Designing a minibinder against Peptidase E

A tyrosine on a strand of bacterial Peptidase E lies at the heart of this binding site, where helices of a 90-residue minibinder converge. Around it are hydrophobic patches, charged side chains and a strand available for backbone pairing. All structures and binding effects described here come from computation, and none from experiment.

Target sequence: MNALFSLFALFSFHEFYVSTSYMEYNNKRQSIEVQKKIFFDDFEIALRKYTGNEYFDIVNSNQDTINLYIDEYLSNNFSLSVNNKSTKLNYLGHEYKNGVIHCFFEFLKIKKISSLEIRDLCLISNFEEQENLIYFEKDNKLSTLKINVSELSAKIEF

Starting binder sequence: QVEILDLSDLSQLSDEDRLLMLGFFGDLAPRARSAIASGSVSASVSAEELKERIAKAKKQMRETFDRLRAELAAAADSDGSSPWARRRAQ

Backbone model:
Amino acid sequence: MNALFSLFALFSFHEFYVSTSYMEYNNKRQSIEVQKKIFFDDFEIALRKYTGNEYFDIVNSNQDTINLYIDEYLSNNFSLSVNNKSTKLNYLGHEYKNGVIHCFFEFLKIKKISSLEIRDLCLISNFEEQENLIYFEKDNKLSTLKINVSELSAKIEF
Amino acid sequence: QVEILDLSDLSQLSDEDRLLMLGFFGDLAPRARSAIASGSVSASVSAEELKERIAKAKKQMRETFDRLRAELAAAADSDGSSPWARRRAQ
Repeated sequence: MNALFSLFALFSFHEFYVSTSYMEYNNKRQSIEVQKKIFFDDFEIALRKYTGNEYFDIVNSNQDTINLYIDEYLSNNFSLSVNNKSTKLNYLGHEYKNGVIHCFFEFLKIKKISSLEIRDLCLISNFEEQENLIYFEKDNKLSTLKINVSELSAKIEF
Repeated sequence: QVEILDLSDLSQLSDEDRLLMLGFFGDLAPRARSAIASGSVSASVSAEELKERIAKAKKQMRETFDRLRAELAAAADSDGSSPWARRRAQ
């Protein structure tokens, strides 16, 4: 690999590969609610590989198909342990807005939170520069976490 | 590794963190991914404006959760819902 190619890679491919997940404890519902934002074109690449459907169109496909793919992908690539016990991801739906897929899901039956461990593999196998930013809000404090290929999970103690 | 931010004191955020949070709480678009990498004018967003955008985004998020839950509940009561929605409603 020569230096000229490395310079072009920096200018041509220095895209910011990011997802964000805002997580909030809803005491009334006893749930941790999550809104995850993923660039539609990045997510389409990941879902094509995950499902083997190489022509999948995340914008124009049947909504039931999109929801099925996202539900299965998130359930297998985003995990949460609360008080050292794993929890089940309950996918609610998605929205497409301005080039971004907004995914809405929750983790139910959470009465108290002493610790959280979050594992987010989303898009990491597809893009080595992927950064999964996680924001967890409880009691007006926002915990921020960064997950990437070097560190696939993070833990919060309360 | 874990940074804890007080949502009432966003003035301590770096320009990069403000841009990333603006992308999360505002419109995270392909333009934002390039603007963050280039250090664009979005870095000038004040802590006060960011606070207002966060409040707006949280309200919209609440409304979306309520709507999606209502749609899934309606699917549980209906035989005409999509296969995915019926599977989820069980």

That tyrosine is the target's Tyr22. Each step below mutates the binder and compares the result with the running best.

Step 1 puts methionine in place of Gln1, a loop residue that hydrogen-bonds to the target's Glu151. The mutation is predicted to be neutral and is not kept. Methionine only grazes the target, which suggests that the terminal hydrogen bond contributes little.

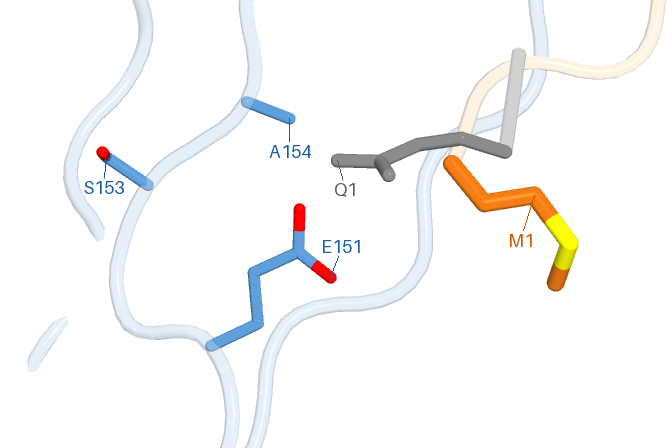
Methionine in place of Gln1 near target Glu151, with the old side chain gray, the new one orange and target residues blue. Here and below, any dashes link polar atoms that lie close in one sampled model; the discussion ignores those that don't recur across predictions.

Step 2 tries glutamine in place of Arg88, which reaches from helix 4 to form a salt bridge with target Asp71 and a hydrogen bond with Asn90. Predicted affinity holds steady, and arginine stays. Glutamine bonds to Asn90 and the target's Tyr91 backbone, perhaps offsetting the lost salt bridge.

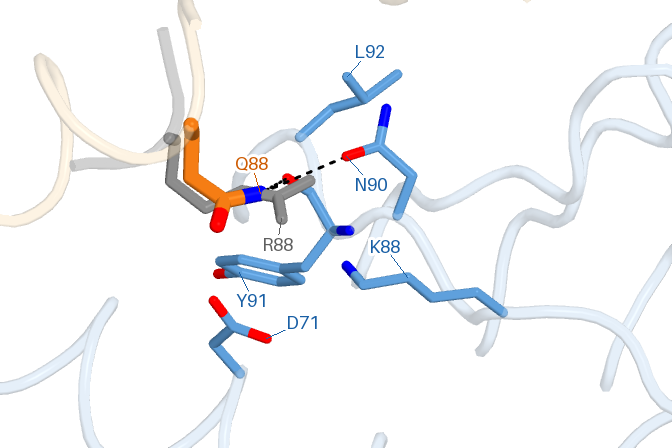
Glutamine in place of Arg88, with target Asp71, Asn90 and Tyr91.

Step 3 combines isoleucine in place of Leu20 with lysine in place of Phe25. These helix 1 residues rest on target Phe16 and Tyr22, respectively. The pair is predicted to be neutral and is set aside. Isoleucine shifts to target Tyr135, while lysine retains Tyr22 and pairs with target Glu137. Opposing effects could be cancelling.

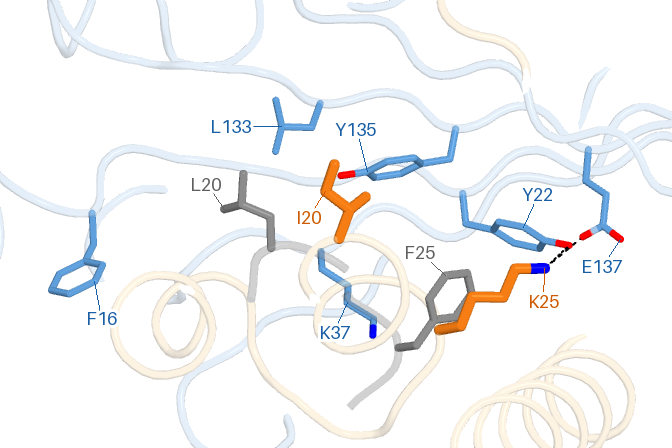
Isoleucine in place of Leu20 and lysine in place of Phe25, with target Phe16, Tyr22, Tyr135 and Glu137.

Step 4 introduces glutamine in place of Phe24 and leucine in place of Ala29. Phe24, in helix 1, lies among target Thr20, Ser21, Tyr22, Lys37 and Tyr135, while Ala29, in helix 2, hardly reaches target Phe39 and Val100. Predicted affinity rises, and this becomes the running best. Glutamine keeps the ring's neighbors and adds hydrogen bonds to target Thr20, Gln35 and the Ser21 backbone. Leucine settles against Phe39 and Val100. Either the polar bonds or the fuller hydrophobic packing could account for the gain.

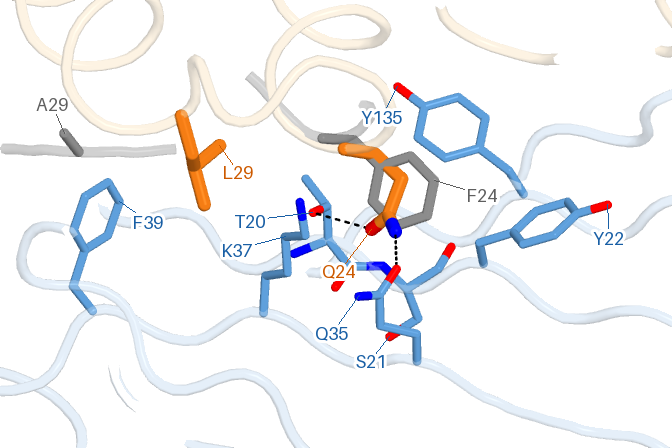
Glutamine in place of Phe24 and leucine in place of Ala29, with target Thr20, Ser21, Gln35 and Phe39.

Step 5 places leucine in place of Arg88, the partner of target Asp71 and Asn90. This is predicted to impair binding and is dropped. Leucine makes no lasting contact with the target. Since glutamine is tolerated in step 2, hydrogen bonding seems to matter more here than charge.

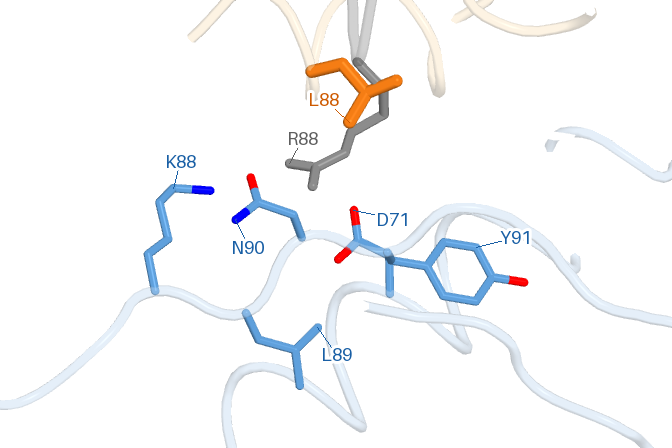
Leucine in place of Arg88, with target Asp71 and Asn90.

Step 6 tests isoleucine in place of Leu20 alone, where leucine now touches target Phe16 and Leu133. Predicted affinity falls, so leucine stays. Isoleucine keeps only Leu133, and the binder's Gln24 loses its bonds to target Ser21 and Gln35. A side chain branched nearer the backbone may fit this patch less well.

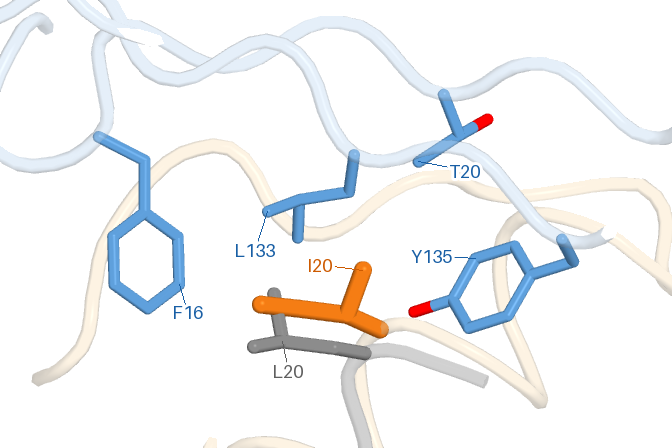
Isoleucine in place of Leu20, with target Phe16 and Leu133.

Step 7 puts glutamine in place of Arg69, a helix 3 residue that forms salt bridges with target Glu33 and Glu106 beside the target's Arg29. The mutation is predicted to be deleterious and is discarded. Glutamine hydrogen-bonds to the same glutamates and touches target Arg29 and Leu92. Attraction to the acidic groups apparently outweighs repulsion between the arginines.

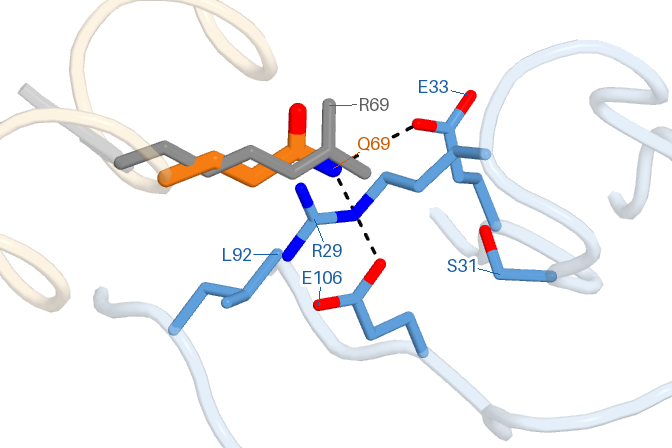
Glutamine in place of Arg69, with target Arg29, Glu33 and Glu106.

Step 8 tries tryptophan in place of Met21, which leans from helix 1 onto target Tyr135. It is predicted to diminish binding, and methionine remains. Tryptophan reaches target Leu142 as well as Tyr135, but binder Gln24 again loses its bonds to Ser21 and Gln35. The bulky ring may disturb how the helix sits.

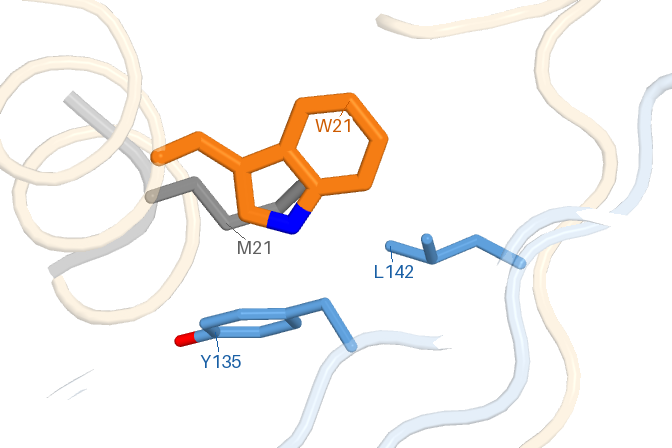
Tryptophan in place of Met21, with target Tyr135 and Leu142.

Step 9 alters helix 2, with aspartate in place of Arg33 and glutamine in place of Ser38. The arginine lies against target Phe16 and Phe39, the serine against target Phe13. Predicted affinity falls, and neither mutation is kept. Aspartate finds no stable partner, and glutamine merely brushes Phe16. Lost cover over the aromatic rings is a plausible cause, though the mutations cannot be judged separately.

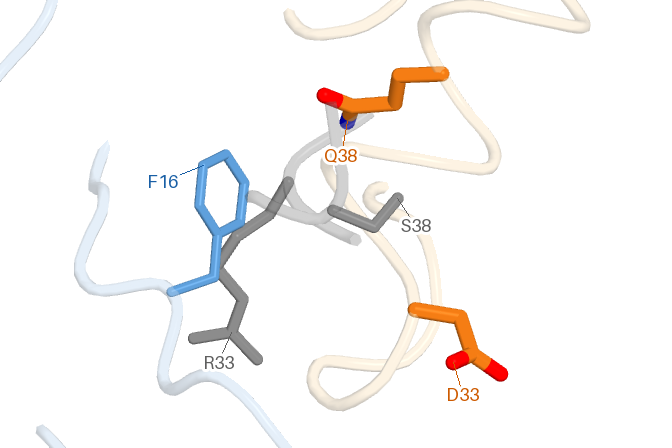
Aspartate in place of Arg33 and glutamine in place of Ser38 near target Phe16, with the old binder superimposed on the new pose.

Step 10 sets leucine in place of Gln24, whose side chain hydrogen-bonds to target Thr20, Ser21 and Gln35. The change is predicted to be neutral, so glutamine stays. Leucine gives up those bonds but keeps contact with target Tyr22 and Tyr135 and the backbone bond to Lys37. The side-chain bonds thus look dispensable or replaceable, and their loss alone may not explain steps 6 and 8.

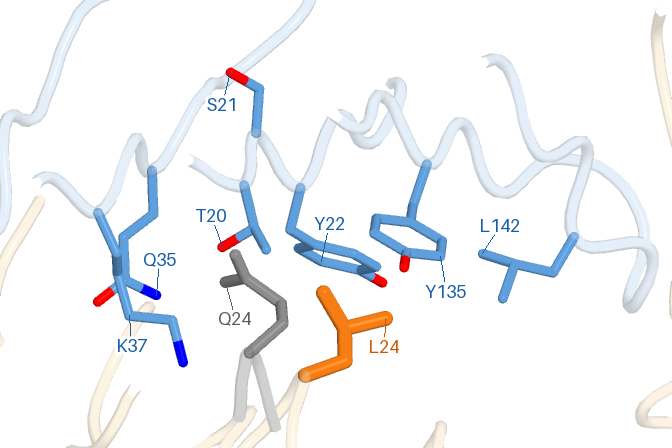
Leucine in place of Gln24, with target Tyr22, Gln35, Lys37 and Tyr135.

Step 11 puts alanine in place of Leu5, a strand residue whose backbone pairs with that of target Leu142. Predicted affinity probably falls, and the running best is unchanged. The backbone bond survives, while binder Asp6 loses its salt bridge to target Lys141, a possible indirect cost.

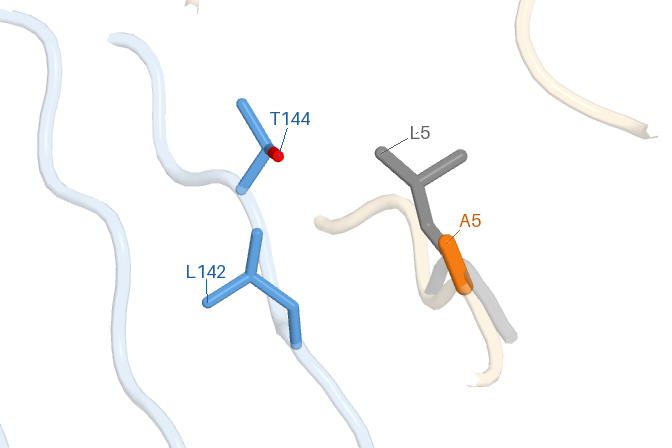
Alanine in place of Leu5, with target Leu142 and Thr144.

Step 12 pairs serine in place of Arg33 with valine in place of Ile36. Both original residues cover target Phe16 from helix 2, and the arginine also meets Phe39. Together the mutations are predicted to impair binding and are dropped. Serine scarcely reaches Phe16 and valine has no persistent contact, suggesting again that this patch needs longer side chains.

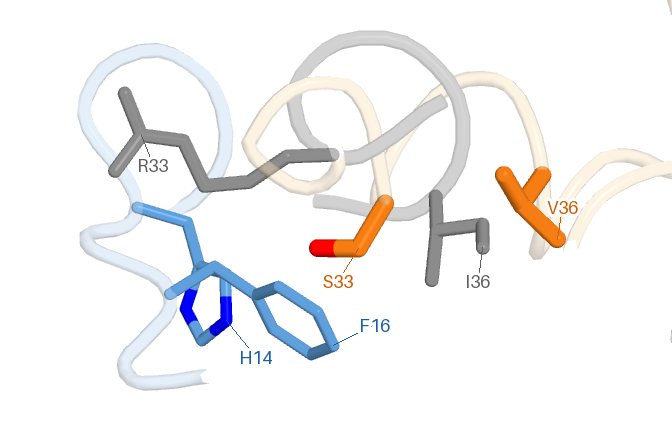
Serine in place of Arg33 and valine in place of Ile36 near target His14 and Phe16, with the old binder superimposed on the new pose.

Step 13 uses isoleucine in place of Leu5, the backbone partner of target Leu142, and valine in place of Leu20, which touches target Phe16 and Leu133. The combination is predicted to be deleterious and is not kept. Isoleucine preserves the pairing and adds contact with target Thr144, while valine leaves its patch for target Tyr135. Step 6 makes position 20 a suspect, but its effect is not isolated here.

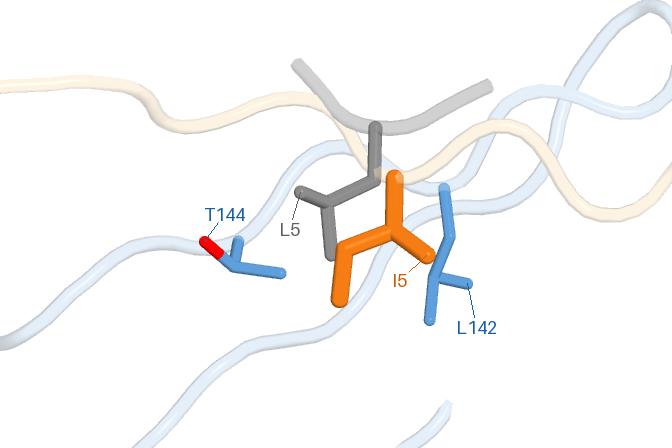
Isoleucine in place of Leu5, with target Leu142 and Thr144.

Step 14 tries threonine in place of Leu5, still paired through its backbone with target Leu142. This is predicted to boost binding and becomes the running best. Threonine makes the same bond, while binder Met21 gains contact with Leu142 and binder Arg88 with target Tyr91. Threonine's preference for strands may help, but its own contacts do not explain the gain.

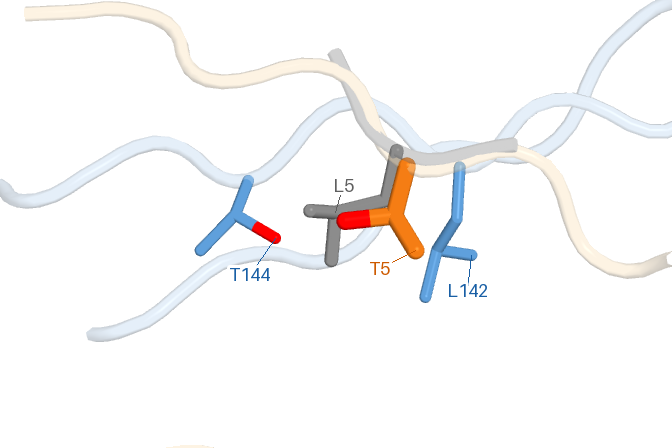
Threonine in place of Leu5, with target Leu142 and Thr144.

Step 15 brings alanine in place of Val2 and phenylalanine in place of Gly23. The valine, on the strand, rests against target Leu145 and Ile156, and the glycine, in helix 1, only skims target Lys37. Predicted affinity falls, and both are discarded. Alanine loses most of that packing, whereas phenylalanine meets target Ser19, Thr20, Lys37 and Phe39 and forms a backbone bond to Lys37. The cost may come from the smaller strand residue, from accommodating the ring, or both.

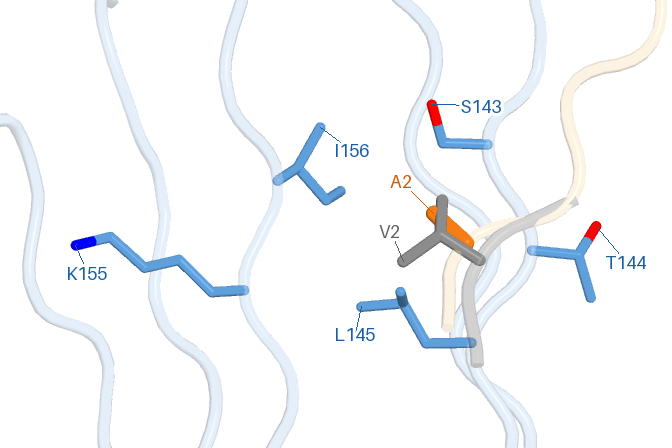
Alanine in place of Val2, with target Leu145 and Ile156.

The best design overall is that of step 14, carrying threonine in place of Leu5, glutamine in place of Phe24 and leucine in place of Ala29. It is predicted to bind far better than the starting design, and its interface is modelled with confidence.

Final binder sequence: QVEITDLSDLSQLSDEDRLLMLGQFGDLLPRARSAIASGSVSASVSAEELKERIAKAKKQMRETFDRLRAELAAAADSDGSSPWARRRAQ

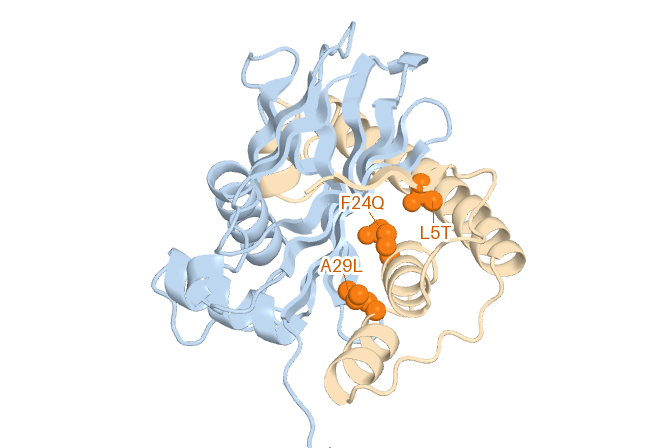
The final complex, with the target pale blue, the binder pale orange and side chains that differ from the start as orange spheres.

For this target, the predictions favor a binder strand paired with target Leu142 and Thr144, with threonine at position 5 and valine retained at 2. In helices 1 and 2, they favor Leu20, Arg33 and Ile36 covering target Phe16, and Leu29 against target Phe39 and Val100, accompanied by glutamine or leucine at 24 beside target Tyr22. Position 69 is best positively charged, facing target Glu33 and Glu106, and position 88 able to hydrogen-bond to target Asn90. The binder's Met61, Phe65 and Leu68 supply further hydrophobic contact, although no step tests them.

The predictions disfavor isoleucine alone at 20, tryptophan at 21, glutamine at 69, leucine at 88 and probably alanine at 5, along with combinations that withdraw helix 2 side chains from the target's phenylalanines.